The starting design was a helical minibinder of 93 residues, modelled against a bacterial DUF3795 domain-containing protein. All structures and binding effects described here came from computational prediction, and none was measured.

Target sequence: MICEVIKIGMDCPFMSKKGCGYNGGKCYPVIERCKGCERVKVFPAGEFCIACPDPDSKWAGRDCNLATHIVKEKSKEPVKEMNPLKASKRKAAGKH

Starting binder: PSLEEILREIESASPEKAMYIALYAIMQFYGDDYMDEIIDELAKALVRRGVSKKTLRKWARYMEENMESYSEIMRERVRAFMSVLRRAEKYLQ

The binder's second helix laid Tyr20, Leu23, Tyr24 and Met27 around Phe14, in a loop of the target. The neighbouring target residue, Pro13, was surrounded by binder Leu23, Met63, Tyr70, Met74 and Val78. Binder Ile73, on helix 5, rested against target Arg39, Ile50 and Ala51, and the polar links included a salt bridge from binder Glu16 to target Lys18.

## Variant 1: Tyr34→Glu

Upon Tyr34→Glu, the complex was predicted to form about as readily as before. The tyrosine, in a binder loop, had leaned on target Met82, whereas glutamate found no lasting partner. That packing apparently mattered little, and the starting design remained the running best.

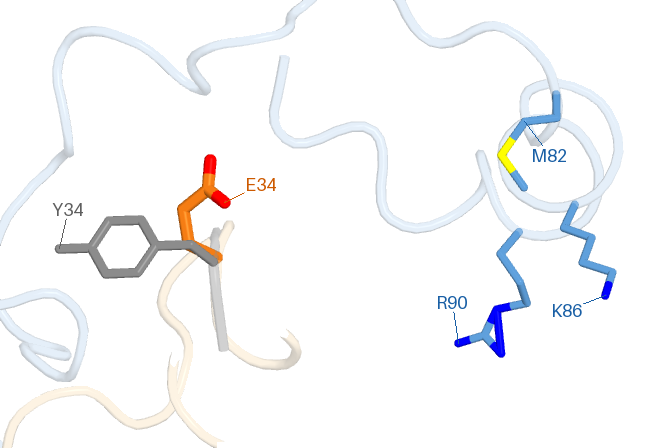
Tyr34→Glu near target Met82, Lys86 and Arg90, with the old side chain in gray, the new one in orange and target residues in blue. Throughout, dashed lines are the polar contacts of just the one model drawn; the text follows the consensus of the predictions, so the two can differ.

## Variant 2: Gly31→Thr

Gly31→Thr gave essentially no change in predicted affinity. This loop glycine had only grazed target Asn65, and threonine added a hydrogen bond to target Glu81. Elsewhere, binder Arg77 lost its bond to the backbone of target Ala51, which may have offset the gain. The substitution was not kept.

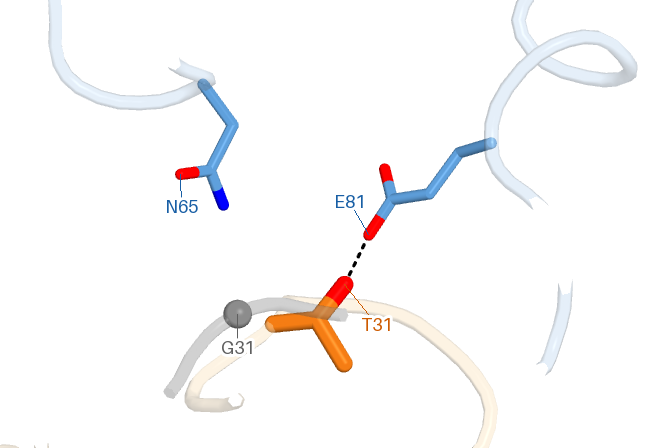
Gly31→Thr with target Asn65 and Glu81.

## Variant 3: Tyr24→Val

With Tyr24→Val in place, the modelled binder engaged the target worse than the running best did. On helix 2, the tyrosine had touched target Phe14, Tyr22 and Pro53 and hydrogen-bonded to Asp54. The valine variant could not be placed reliably on the target, so its contacts offered no explanation, and it was dropped.

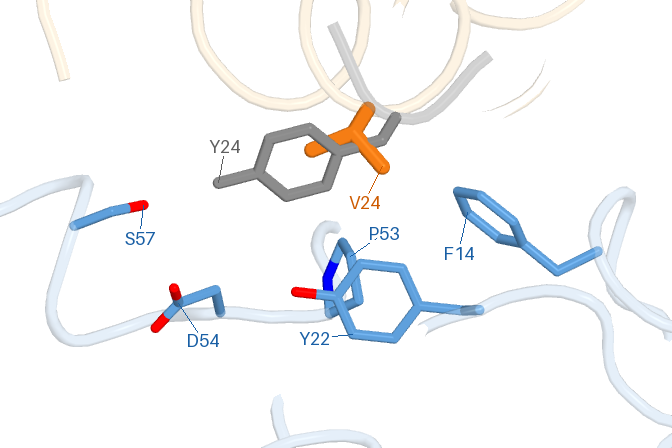
Tyr24→Val with target Phe14, Tyr22, Pro53, Asp54 and Ser57.

## Variant 4: Tyr24→Ala

Upon Tyr24→Ala, the complex was predicted to form more readily, and this became the running best. Alanine still met target Phe14 and Tyr22 but gave up Pro53 and Asp54, while the backbone of binder Tyr30 gained a hydrogen bond to target Lys58. A methyl group may have let helix 2 settle more comfortably against the two rings. Alanine also suits a helix better than β-branched valine does, which could explain their different outcomes.

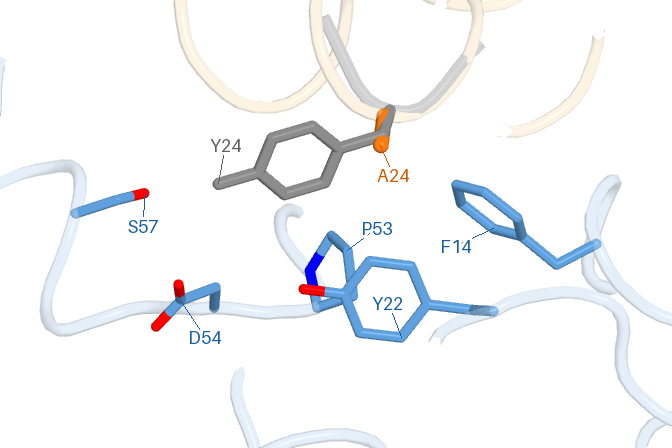
Tyr24→Ala with target Phe14, Tyr22, Pro53, Asp54 and Ser57.

## Variant 5: Asn66→Arg

Asn66→Arg left the computed affinity about the same and was not kept. The asparagine on helix 4 had hardly reached target Met1, while arginine formed a salt bridge with target Asp11. The binder also shifted, and its Met63 came off target Pro13, so the new charge pair may have been paid for in packing.

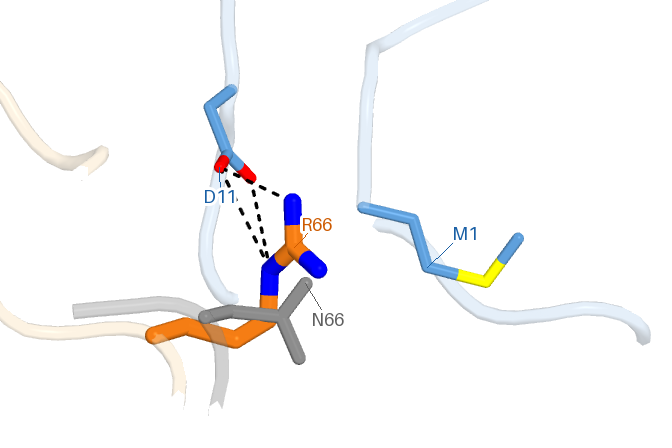
Asn66→Arg with target Met1 and Asp11.

## Variant 6: Arg77→Gln

With Arg77→Gln in place, predicted engagement was far better, making this the running best. Arginine on helix 5 had by then only brushed target Ala51 and Leu66, whereas glutamine hydrogen-bonded to the Ala51 backbone. Binder Tyr30 and Ile73 both settled onto target Leu66, and the backbone of binder Met27 bonded to target Lys58. The shorter, neutral amide plausibly satisfied the target backbone while letting its neighbours close in.

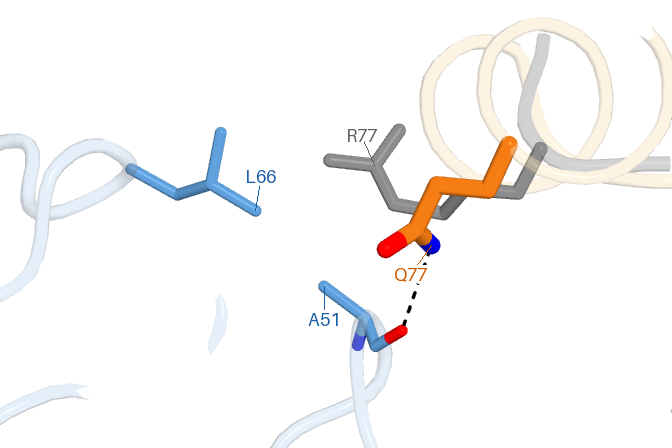
Arg77→Gln with target Ala51 and Leu66.

## Variant 7: Ala24→Met

Upon Ala24→Met, the complex was expected to form less readily. Methionine touched the same target residues as alanine, Phe14 and Tyr22, so its extra bulk bought no new partner. The result suggested that this spot favored a very small side chain, and alanine stayed.

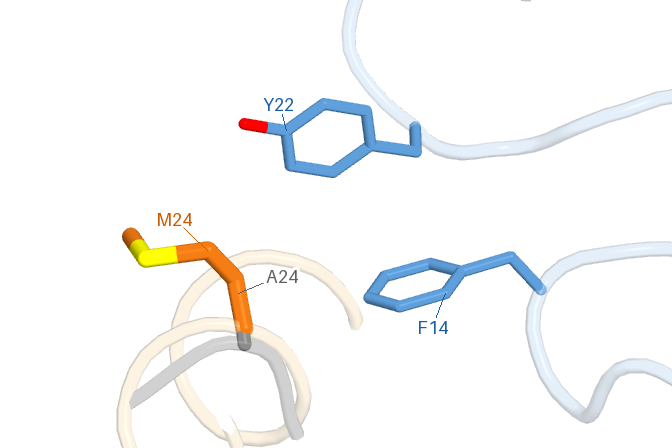
Ala24→Met with target Phe14 and Tyr22.

## Variant 8: Gln77→Trp

Gln77→Trp brought a large loss in predicted affinity and was discarded. The indole lay against target Ala51, Cys52 and Leu66, but the hydrogen bond to the Ala51 backbone vanished. Binder Tyr30 also left target Leu66, and binder Asp32 lost its bond to target Asn65, as though the big ring had pushed that binder loop away.

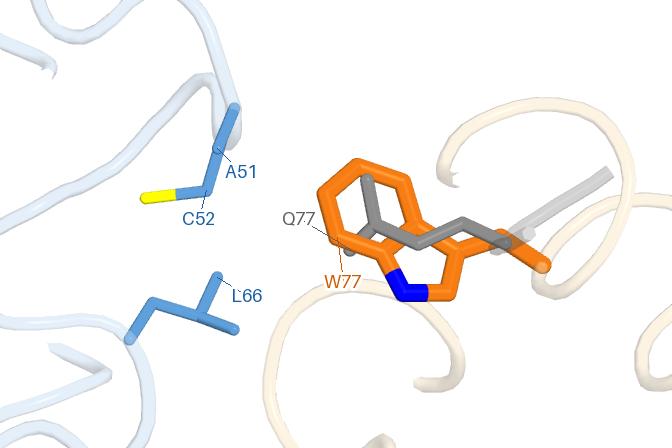
Gln77→Trp with target Ala51, Cys52 and Leu66.

## Variant 9: Tyr20→Asn + Gln77→Ile

With Tyr20→Asn + Gln77→Ile in place, modelled engagement was far worse than for the running best. Asparagine still touched target Phe14 and Gly21, though with a small polar group in place of a ring. Isoleucine rested on target Ala51 but had no side-chain donor for its backbone. Either change could have done the damage, and neither was kept.

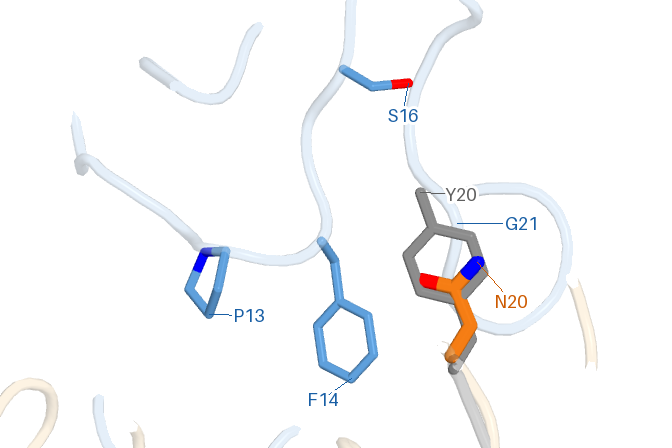
Tyr20→Asn with target Pro13, Phe14, Ser16 and Gly21.

## Variant 10: Ala24→Ile + Phe29→Ile

Upon Ala24→Ile + Phe29→Ile, the complex was predicted to form far less readily, and the pair was dropped. Binder Ile24 kept alanine's partners, target Phe14 and Tyr22, while position 29 made only glancing contact before and after. Binder Met63 lost target Pro13. Branched bulk at 24 was a likely cost, but removing the phenylalanine could also have disturbed the binder's own packing.

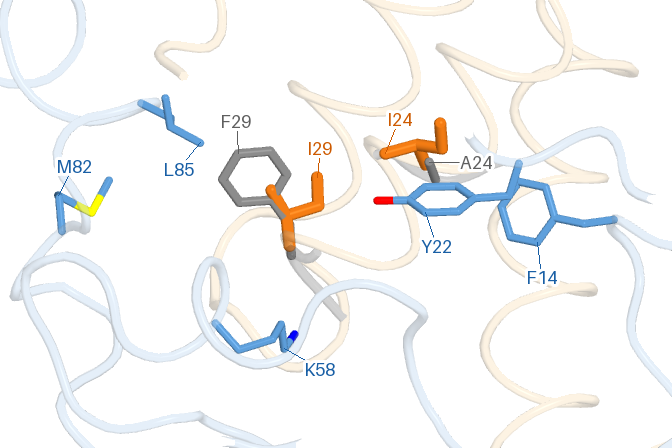
Ala24→Ile + Phe29→Ile with target Phe14, Tyr22, Lys58, Met82 and Leu85.

## Variant 11: Tyr20→Met

Tyr20→Met showed a loss in computed affinity, so tyrosine stayed. Both side chains contacted target Phe14 and Gly21, so the partners alone did not explain the drop. A flat, rigid ring probably covered a phenylalanine and a bare stretch of glycine backbone better than a flexible chain could.

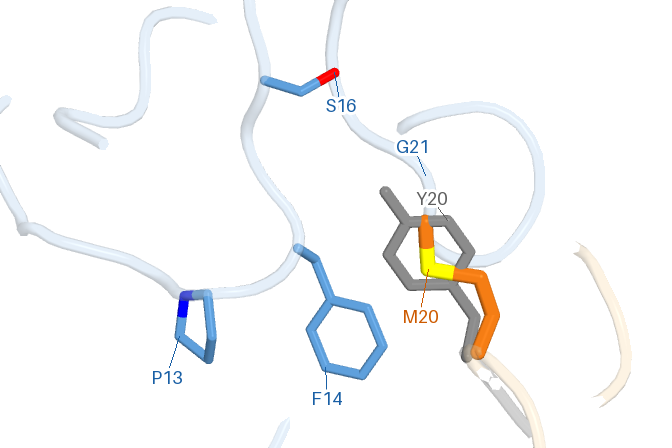
Tyr20→Met with target Pro13, Phe14, Ser16 and Gly21.

## Variant 12: Gln28→Glu + Met74→Tyr

With Gln28→Glu + Met74→Tyr in place, the binder was predicted to engage the target far worse. Glutamine on helix 2 had touched target Ser57 and bonded through its backbone to target Lys58 and Arg62. Glutamate hydrogen-bonded to Ser57 but brought a negative charge close to target Asp54.

On helix 5, methionine had met only target Pro13, whereas tyrosine also spread over Met10, Cys12, Ile50 and Ala51, and binder Ile73 lost target Arg39. Repulsion, crowding or both could have been responsible, and the running best was unchanged.

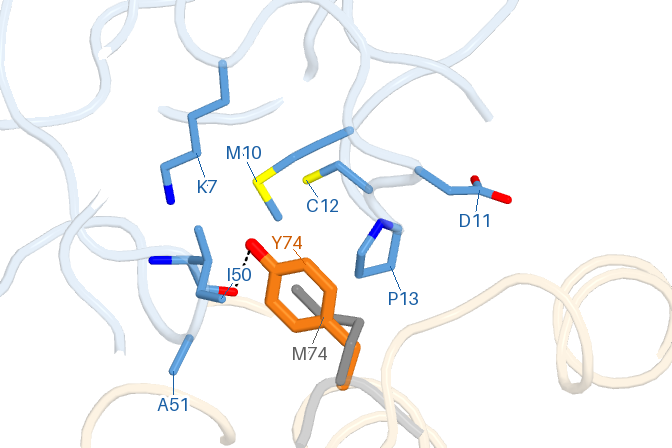
Met74→Tyr with target Met10, Cys12, Pro13, Ile50, Ala51 and their neighbours.

## Variant 13: Lys53→Leu + Asn66→Arg

Upon Lys53→Leu + Asn66→Arg, the modelled complex formed more readily, and both helix 4 substitutions entered the running best. Arginine again replaced a marginal contact with a salt bridge to target Asp11. Binder Ile73 picked up target Ile50, while binder Met63 left target Pro13.

Position 53 had no lasting target contact with either side chain, so any effect of leucine was presumably indirect. Arg66 alone had been neutral, but in an earlier design, so the gain could not be assigned to either substitution.

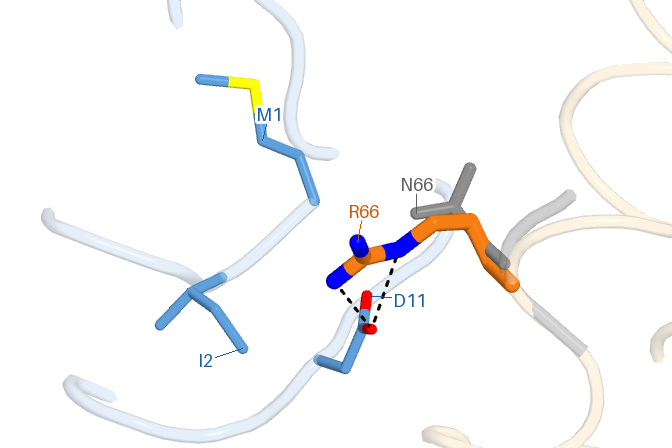
Asn66→Arg with target Met1, Ile2 and Asp11.

## Variant 14: Glu16→Trp + Glu41→Trp

Glu16→Trp + Glu41→Trp lowered the predicted affinity and was not kept. Binder Glu16 had paired with target Lys18, and binder Glu41, on helix 3, had rested on target Leu85. Neither tryptophan found a stable partner, so the added hydrophobic surface replaced neither interaction. Which loss mattered more was unresolved.

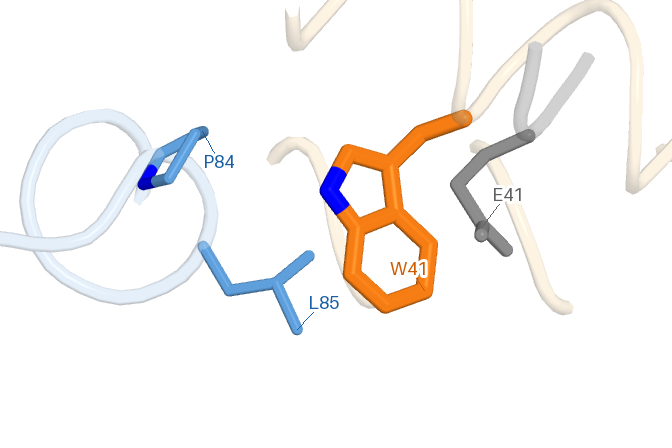
Glu41→Trp with target Pro84 and Leu85.

## Variant 15: Ile73→His

With Ile73→His in place, computed engagement was far worse, and isoleucine stayed. It had spanned target Arg39, Ile50, Ala51 and Leu66, while histidine held only Arg39, by packing and a hydrogen bond. Binder Tyr30 lost target Leu66 too. A polar bond seemed a poor trade for covering this largely nonpolar patch.

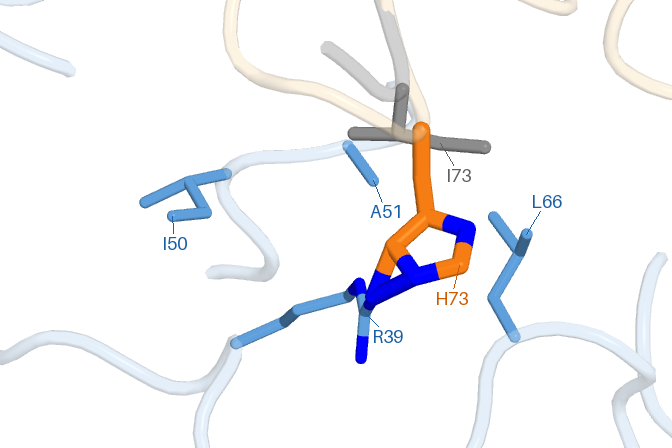
Ile73→His with target Arg39, Ile50, Ala51 and Leu66.

## Variant 16: Tyr70→Lys + Gln77→Ile

Upon Tyr70→Lys + Gln77→Ile, the complex was predicted to form far less readily, and neither was kept. The loop tyrosine had covered target Asp11 and Pro13; lysine made a salt bridge with Asp11 but abandoned the proline. Isoleucine again touched target Ala51 without bonding to its backbone. Both losses were plausible causes, and this variant did not separate them.

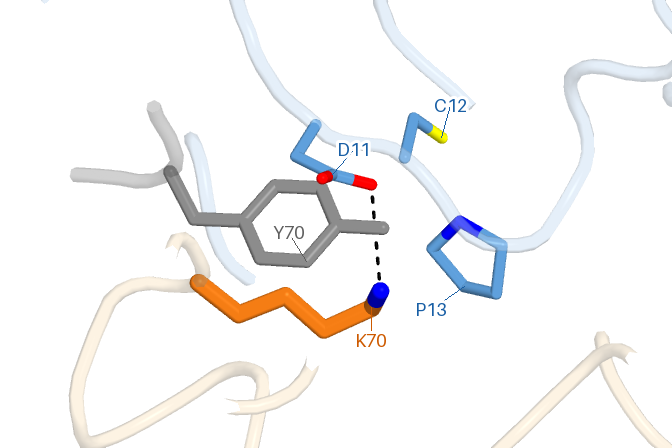
Tyr70→Lys with target Asp11, Cys12 and Pro13.

## The final design and the target's preferences

The best design overall carried Tyr24→Ala + Lys53→Leu + Asn66→Arg + Arg77→Gln. It was predicted to bind far better than the starting design, with a confidently modelled interface.

Final binder: PSLEEILREIESASPEKAMYIALAAIMQFYGDDYMDEIIDELAKALVRRGVSLKTLRKWARYMEERMESYSEIMREQVRAFMSVLRRAEKYLQ

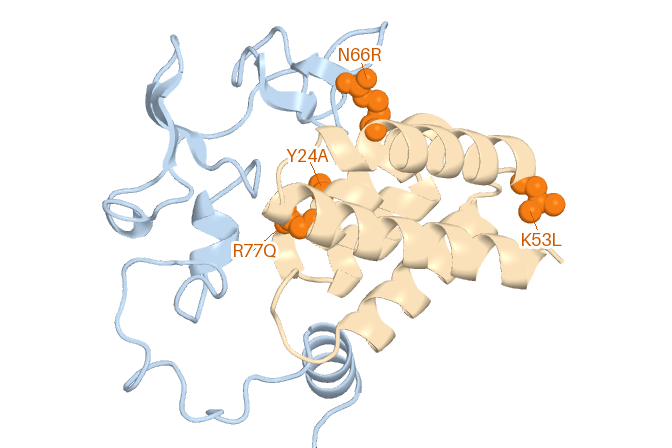
The whole final complex, with the target in pale blue, the binder in pale orange and the side chains that differ from the start as orange spheres.

The predictions favored nonpolar cover on two parts of the target. Around target Pro13 and Phe14, this came from binder Tyr20, Leu23, Ala24, Met27, Tyr70, Met74 and Val78, with a ring preferred at 20 and little bulk at 24. Around target Ile50, Ala51 and Leu66, they favored an aliphatic side chain at binder position 73 and a neutral amide at 77 that could bond to the Ala51 backbone. Salt bridges from binder Glu16 to target Lys18 and binder Arg66 to target Asp11 accompanied this packing, though a new polar link alone did not guarantee a gain.

The predictions disfavored larger side chains at binder position 24, methionine at 20, histidine at 73, and arginine or tryptophan at 77. Less certainly, because they were seen only in pairs, they argued against an acid at 28 beside target Asp54, isoleucine at 29 or 77, lysine at 70, tyrosine at 74, and tryptophan at 16 or 41.